The binder covers a helical face of 50S ribosomal protein L29 from the Parcubacteria group, a surface where lysines, arginines and glutamines lie among small hydrophobic patches. The binder is an antibody Fv, with each chain numbered sequentially. All structures and outcomes here are computed, with changes in binding judged from each variant's modelled interface rather than measured.

Target: MTSLFGKKPARPEWNTEKAERELERSPEALEAQRALTKTLRQELASLQAELGNILQNIEKGTAVEGTGKRIRELRKRIIEKKKELRVAQERLQRNETA

Starting design: VH: QVQLQESGPGLVKPSETLSLTCTVSGGSISSSSYDWGWIRQPPGKGLEWIGSINSAGMTNYNPSLKSRVTISVDTSKNQFSLKMNSMTAADTAVYYCARLRLDYDYSDDLFDSSYFDYWGQGTLVTVSS VL: QSALTQPPSVSGAPGQRVAISCTGSSANIGAGSAVHWYQQLPRTAPKLLIYGSNKRPSGVPDRFSGSQSGTSASLVITGLQPEDEADYFCQSKDLRTKSEVFGTGTKVTVL

The predicted pose of the binder on its target:
Amino acid sequence: MTSLFGKKPARPEWNTEKAERELERSPEALEAQRALTKTLRQELASLQAELGNILQNIEKGTAVEGTGKRIRELRKRIIEKKKELRVAQERLQRNETA
Amino acid sequence: QVQLQESGPGLVKPSETLSLTCTVSGGSISSSSYDWGWIRQPPGKGLEWIGSINSAGMTNYNPSLKSRVTISVDTSKNQFSLKMNSMTAADTAVYYCARLRLDYDYSDDLFDSSYFDYWGQGTLVTVSS
Amino acid sequence: QSALTQPPSVSGAPGQRVAISCTGSSANIGAGSAVHWYQQLPRTAPKLLIYGSNKRPSGVPDRFSGSQSGTSASLVITGLQPEDEADYFCQSKDLRTKSEVFGTGTKVTVL
């Protein structure tokens, strides 16, 4: 209970966390999130296309020395790009539907 | 439930441009979970993927058709469209629109999935003089 | 762009088992792209039957099963029923060309 003489002006009630969530759902922020997702999908597709080319070369018998190392490097980069894409997609889906 | 419906002319003259529209209902074309595709089937023959698009305008096309195909999306109408230039009799087919589900495998051990889970009923396009 | 190769037809009596092969390349099935299967009844649109190599959507009977190994996949129908008479198509993604690729199709005839 407030005291009879203890009235103070109400301080503004700001919810910084709520304000930040609404900024992330603004048209500009959603557009940036969609652009990031598009870029990550394009980069992932390029890495996967390079892997597909290497695997086709092995099938055709035209593989060069170092092919095994290159495949391992590509697989690591693909996994990392998928993780980036997952974070971006989850953020976008949350903000589009929340 | 999501439903897809093709619309457009059933008859196209040789050398003209085919223009088809797919209207999506019961779901949003803007969903980041799905791409949207066109597939065709000549009478008595198999399925041929034409291309796909997402709500951000990212496209992929069948390399054998790419030079004469354009796919576009209109999120305000919940529609996506196909234009195919320079039609010939060989392009006579049933044209389907379909929703493409993308399930990425984020572990080292499983495969990514890319599949069409809902299809329109198809529209026959005949190319004849 | 190459289609995935399927036998043109297979047949079996009611109750029997049939298998449909789907053969691709190192750039699609062999690159780790999952194989999906569609059933097309006469004069209808294709319907998703198996996805992710071996998963059934709701409503698909468990007598349909799929598997995938190397550059190939298989659809098996056990306990063949008259309503299974249809065309069946496999599909996968070619990573090199970024293309969705369908199989050549298999007509299943129930004797």

Binder residues are labelled heavy or light, and unlabelled residues belong to the target. At the start, heavy Asp35 forms a salt bridge with Arg41, heavy CDR3 lies against Lys82, Leu85 and Arg86, and the light chain reaches from Ala45 to Glu59. Each variant is built on and compared with the incumbent, the best design so far.

## Variant 1

Heavy Ser33 grazes Gln93, and light Gly30 has no steady contact. What follows from mutating heavy Ser33 to Ala and light Gly30 to Tyr?

Result: The pair is predicted to be harmful, so the starting design stays. The alanine still grazes Gln93 and the tyrosine rests against Leu55. These contacts do not explain the setback.

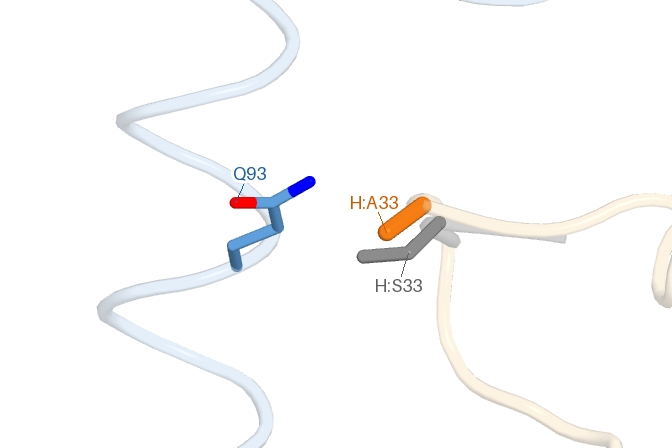
Heavy Ser33 to Ala beside Gln93, with the old side chain gray, the new one orange and target residues blue. The close-ups each come from a single predicted structure, whose polar contacts are dashed; the description keeps to bonds found in a majority of the models.

## Variant 2

Heavy Leu102, in CDR3, only brushes Arg41. How does heavy Leu102 to Arg fare?

Result: This mutation is predicted to be very harmful and is dropped. The model cannot place the antibody with confidence. A positive charge here probably repels Arg41 and may disturb its salt bridge with heavy Asp35.

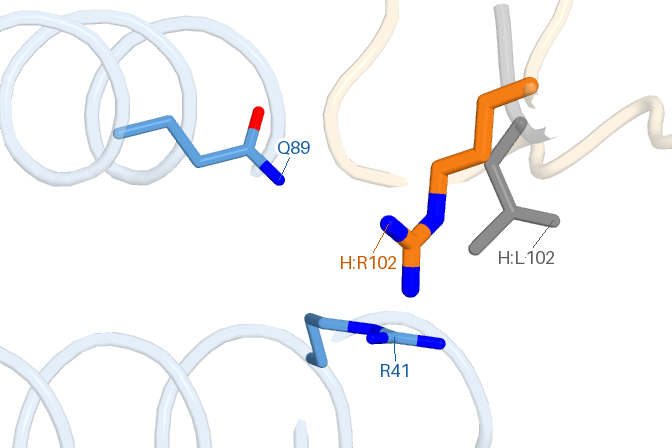
Heavy Leu102 to Arg, overlaid on the incumbent's pose near Arg41 and Gln89.

## Variant 3

Light Gly30 makes no steady contact, while light Leu95 in CDR3 lies against Gln48. What happens with light Gly30 to Tyr and light Leu95 to Ser?

Result: The combination is predicted to be very harmful, with no reliable pose, and is discarded. The same tyrosine appears in the milder setback of variant 1, so suspicion falls on the serine, which offers Gln48 much less surface to pack against.

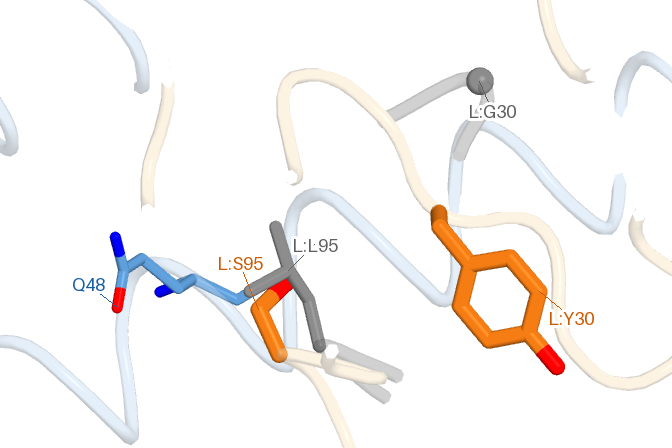
Light Leu95 to Ser and light Gly30 to Tyr, overlaid on the incumbent's pose with Gln48.

## Variant 4

Heavy Ser32 touches Leu92, and heavy Met58 spans Lys38, Arg41 and Gln42. Light Ser26 packs against and hydrogen-bonds to Leu55 and Glu59, and light Leu95 meets Gln48. What comes of heavy Ser32 to Lys, heavy Met58 to Tyr, light Ser26 to His and light Leu95 to Asn?

Result: The set is predicted to be harmful, and the incumbent stands. The pose becomes uncertain. Larger side chains may crowd the snug serine sites, but four contacts change at once.

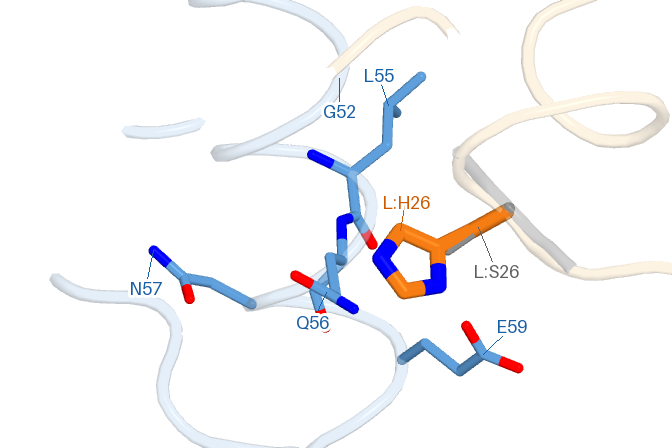
Light Ser26 to His, overlaid on the incumbent's pose near Leu55, Gln56 and Glu59.

## Variant 5

Heavy Asn54, in CDR2, makes only glancing contact with Arg41. What is the effect of heavy Asn54 to Ser?

Result: The mutation is predicted to be helpful, and this variant becomes the incumbent. The serine still only skims Arg41. Elsewhere, heavy Ser32 gains hydrogen bonds to Glu96 and heavy Asp105 packs against Arg86. The benefit seems indirect, perhaps because a smaller side chain lets nearby loops settle.

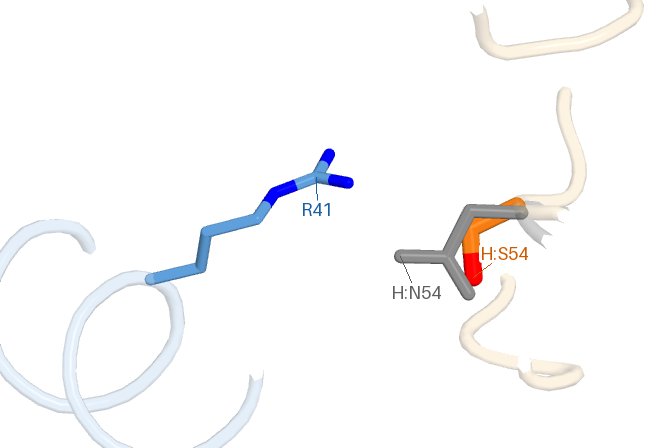
Heavy Asn54 to Ser beside Arg41.

## Variant 6

Heavy Ser30 and heavy Ser31 skim Glu96, and heavy Asp35 pairs with Arg41. Light Arg96 lies along Gly52, Asn53 and Gln56, hydrogen-bonding to the last. How do heavy Ser30 to Gly, heavy Ser31 to Asn, heavy Asp35 to Leu and light Arg96 to Leu fare together?

Result: They are predicted to be very harmful and are not kept. No dependable pose emerges. Leucines can make neither the salt bridge nor the side-chain hydrogen bond, and either loss could contribute.

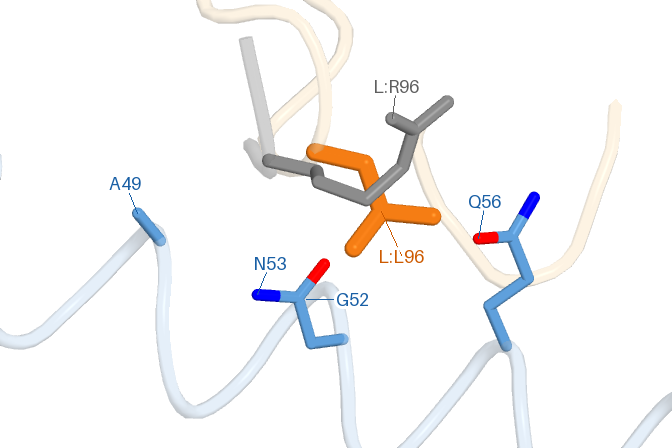
Light Arg96 to Leu, overlaid on the incumbent's pose near Gly52, Asn53 and Gln56.

## Variant 7

Heavy Tyr104 hydrogen-bonds to Arg41 and rests on Leu85, while light Arg96 holds Gly52, Asn53 and Gln56. What do heavy Tyr104 to Asn and light Arg96 to Phe do?

Result: A very harmful effect is predicted, leaving the incumbent in place. The docking is again unsure. Asparagine is probably too short and polar to cover Leu85, and phenylalanine cannot hydrogen-bond to Gln56, but the two effects cannot be separated.

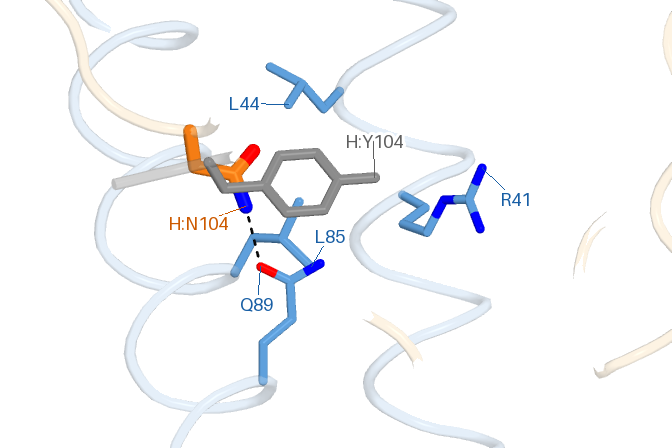
Heavy Tyr104 to Asn, with Arg41, Leu44, Leu85 and Gln89.

## Variant 8

Heavy Leu102 brushes Arg41, and heavy Asp109 hydrogen-bonds to Lys82 through its backbone. What happens with heavy Leu102 to Ile and heavy Asp109 to Ser?

Result: The pair is predicted to be harmless but brings no clear gain, so it is not adopted. Both contacts persist, while light Ser26 gains packing on Leu55 and light Lys98 loses a hydrogen bond to Gln48. Isoleucine stays uncharged beside Arg41, and a backbone bond can survive a change of side chain, which may explain the tolerance.

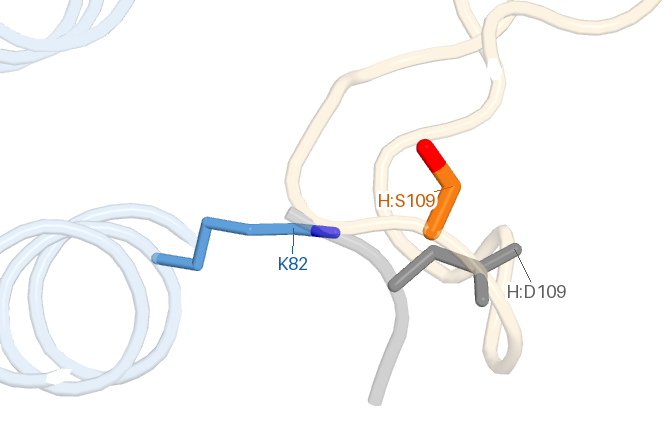
Heavy Asp109 to Ser beside Lys82.

## Variant 9

In the incumbent, heavy Ser33 in CDR1 hydrogen-bonds to Gln93. How does heavy Ser33 to Ile compare?

Result: It is predicted to be harmless, an even trade that leaves the incumbent unchanged. The isoleucine merely grazes Gln93. Heavy Ser32 exchanges its bonds to Glu96 for packing on Gln89, and heavy CDR3 loses a contact with Arg86 while gaining on Lys82. Gains and losses appear to cancel.

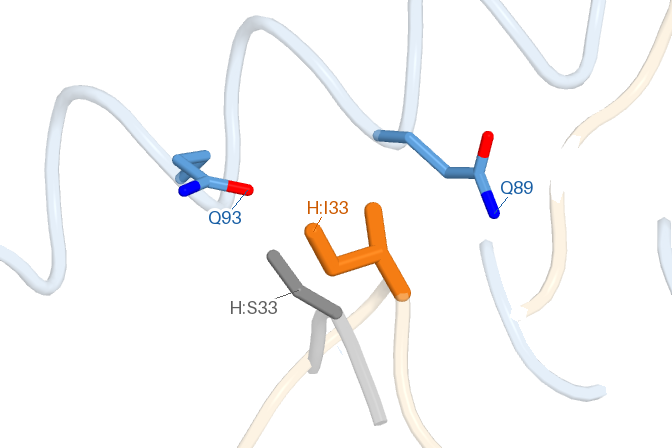
Heavy Ser33 to Ile, with Gln89 and Gln93.

## Variant 10

Heavy Ser31 skims Glu96, heavy Asp35 pairs with Arg41, heavy Tyr106 now lacks a steady contact, and light Ala31 grazes Leu55. What follows from heavy Ser31 to Gly, heavy Asp35 to Lys, heavy Tyr106 to Asp and light Ala31 to Tyr?

Result: This variant is predicted to be very harmful and is set aside. Its placement is unreliable. The lysine would turn attraction to Arg41 into repulsion, a plausible cause, though the other mutations may share the blame.

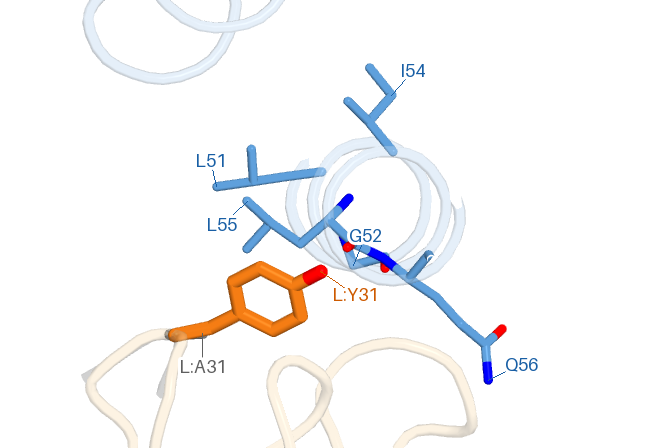
Light Ala31 to Tyr, overlaid on the incumbent's pose near Leu51, Ile54 and Leu55.

## Variant 11

Heavy Met58 lies across Lys38, Arg41 and Gln42, and heavy Asp112 now only brushes Gln48. What comes of heavy Met58 to Trp and heavy Asp112 to Tyr?

Result: The two are predicted to be very harmful, and neither carries forward. The model finds no convincing pose. Rigid rings may fit poorly where flexible or short side chains sit, and a negative charge is also lost from a loop facing basic residues.

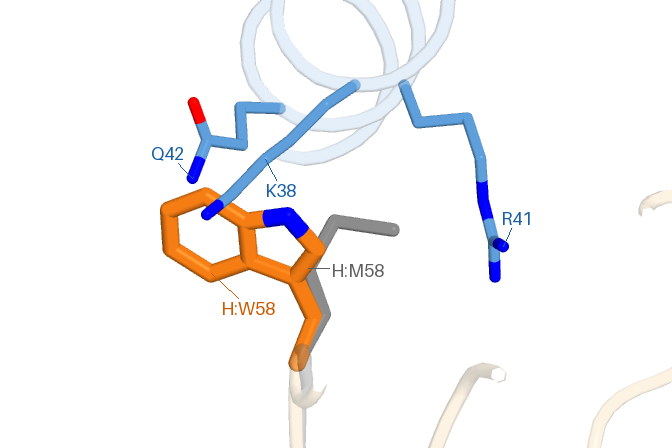
Heavy Met58 to Trp, overlaid on the incumbent's pose with Lys38, Arg41 and Gln42.

## Variant 12

Heavy Phe111 makes a backbone hydrogen bond to Lys82, while heavy Asp108, heavy Ser113 and light Ser53 have no steady contacts. What is the effect of heavy Asp108 to Glu, heavy Phe111 to Leu, heavy Ser113 to Ala and light Ser53 to Gly?

Result: Together they are predicted to be helpful, and all four enter the new incumbent. The glutamate reaches Ile79, and the leucine packs against Arg75 and Ile78 while its backbone bonds to Gln48. The alanine and glycine stay clear of the target.

The backbones of heavy Ser107 and heavy Leu110 now bond to Lys82, although heavy Ser32 loses its bonds to Glu96 and heavy Tyr104 its bond to Arg41. Heavy CDR3 seems better seated, but no single mutation can be credited.

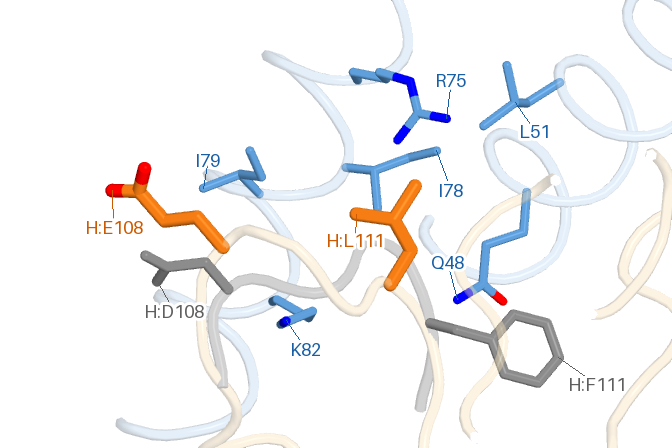
Heavy Phe111 to Leu and heavy Asp108 to Glu, with Gln48, Arg75, Ile78, Ile79 and Lys82.

## Variant 13

Heavy Leu111 touches Arg75 and Ile78 and bonds to Gln48 through its backbone. What does heavy Leu111 to Ala do?

Result: The trim is predicted to be harmless, with no clear advantage, so the leucine stays. Alanine loses the packing but keeps the bond to Gln48. The backbone's position therefore probably matters more here than hydrophobic bulk.

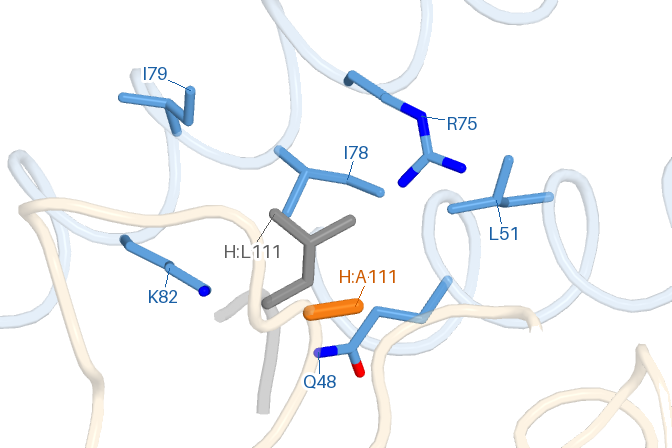
Heavy Leu111 to Ala, with Gln48, Arg75 and Ile78.

## Variant 14

Heavy Ser33 hydrogen-bonds to Gln93, and light Lys98 in CDR3 rests on Ala45. How do heavy Ser33 to Ile and light Lys98 to Gln fare?

Result: The pair is predicted to be helpful and gives a new incumbent. The isoleucine packs against Gln89 and Gln93, and heavy Ser32 gains packing and a hydrogen bond at Gln89. The new glutamine keeps the Ala45 contact and hydrogen-bonds to Gln48.

Shedding a positive charge may suit this basic surface. The isoleucine alone makes little difference in variant 9, which points toward the glutamine, but the background has since changed.

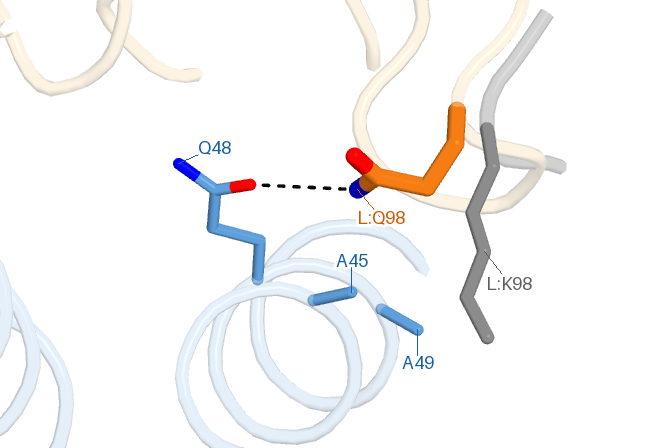
Light Lys98 to Gln, with Ala45, Gln48 and Ala49.

## Variant 15

Heavy Ser32 hydrogen-bonds to Gln89 and nestles against it and Leu92. Light Arg96 lies along Gly52, Asn53 and Gln56. What happens with heavy Ser32 to Gln and light Arg96 to Asp?

Result: The prediction is that they are very harmful, so both are dropped. No trustworthy pose remains. Glutamine may be too large for the serine's site, and aspartate too short to cover the arginine's stretch of helix.

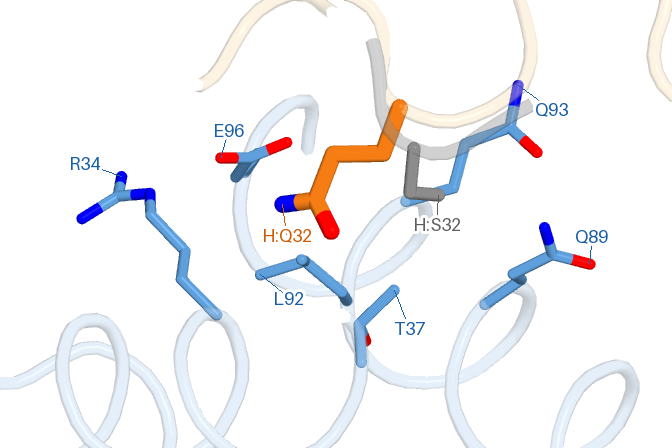
Heavy Ser32 to Gln, overlaid on the incumbent's pose near Gln89, Leu92 and Gln93.

## Variant 16

Light Gln98 rests on Ala45 and hydrogen-bonds to Gln48. What follows from light Gln98 to Asp?

Result: The mutation is predicted to be harmful, and glutamine stays. Aspartate only grazes Ala45 and loses the bond to Gln48, while heavy Ile33 slips off Gln89. Lysine and glutamine both reach Ala45, so length seems to matter more here than negative charge.

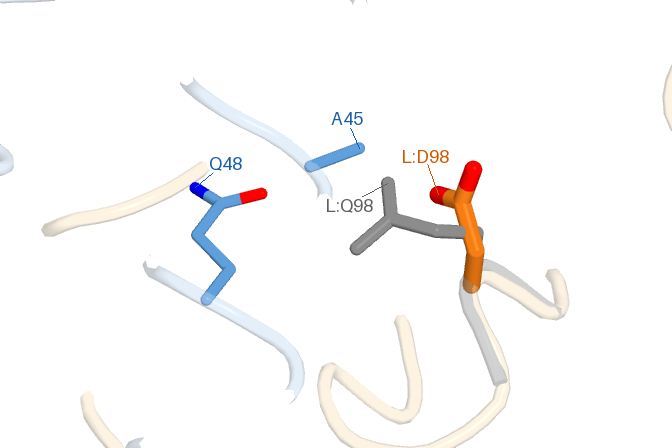
Light Gln98 to Asp, with Ala45 and Gln48.

## What the target wants

The best design overall is variant 14, which has a confidently modelled interface and is predicted to bind far better than the start. It carries heavy Ile33, Ser54, Glu108, Leu111 and Ala113, plus light Gly53 and Gln98.

Final design: VH: QVQLQESGPGLVKPSETLSLTCTVSGGSISSSIYDWGWIRQPPGKGLEWIGSISSAGMTNYNPSLKSRVTISVDTSKNQFSLKMNSMTAADTAVYYCARLRLDYDYSEDLLDASYFDYWGQGTLVTVSS VL: QSALTQPPSVSGAPGQRVAISCTGSSANIGAGSAVHWYQQLPRTAPKLLIYGGNKRPSGVPDRFSGSQSGTSASLVITGLQPEDEADYFCQSKDLRTQSEVFGTGTKVTVL

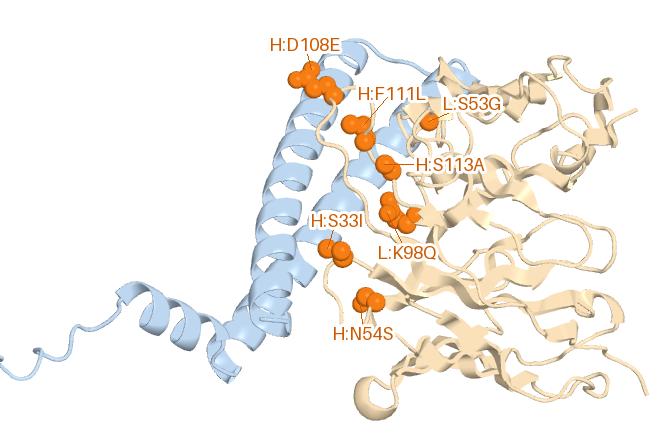
The final complex, with the target pale blue, the binder pale orange and side chains that differ from the start as orange spheres.

Around Arg41, the predictions favor acidic heavy Asp35, a small serine at heavy 54 and an uncharged, aliphatic residue at heavy 102. Heavy CDR3 supplies the ring of heavy Tyr104 against Lys82, Leu85 and Gln89, along with backbone bonds to Lys82 and Gln48. Large side chains appear optional at heavy 111.

At the edges, the favored design keeps small hydrogen-bonding serines: heavy Ser32 at Gln89 and light Ser26 at Leu55 and Glu59. Light CDR3 appears to need reach, with light Leu95 against Gln48, light Arg96 along Gly52 to Gln56, and neutral light Gln98 linking Ala45 and Gln48.

The predictions argue against positive charge beside Arg41, shorter side chains at these light CDR3 positions, and added bulk at heavy 32 or 58. The evidence is firmest for heavy 54, 102 and 111 and light 98, each changed alone, while the other preferences are inferred from combined mutations.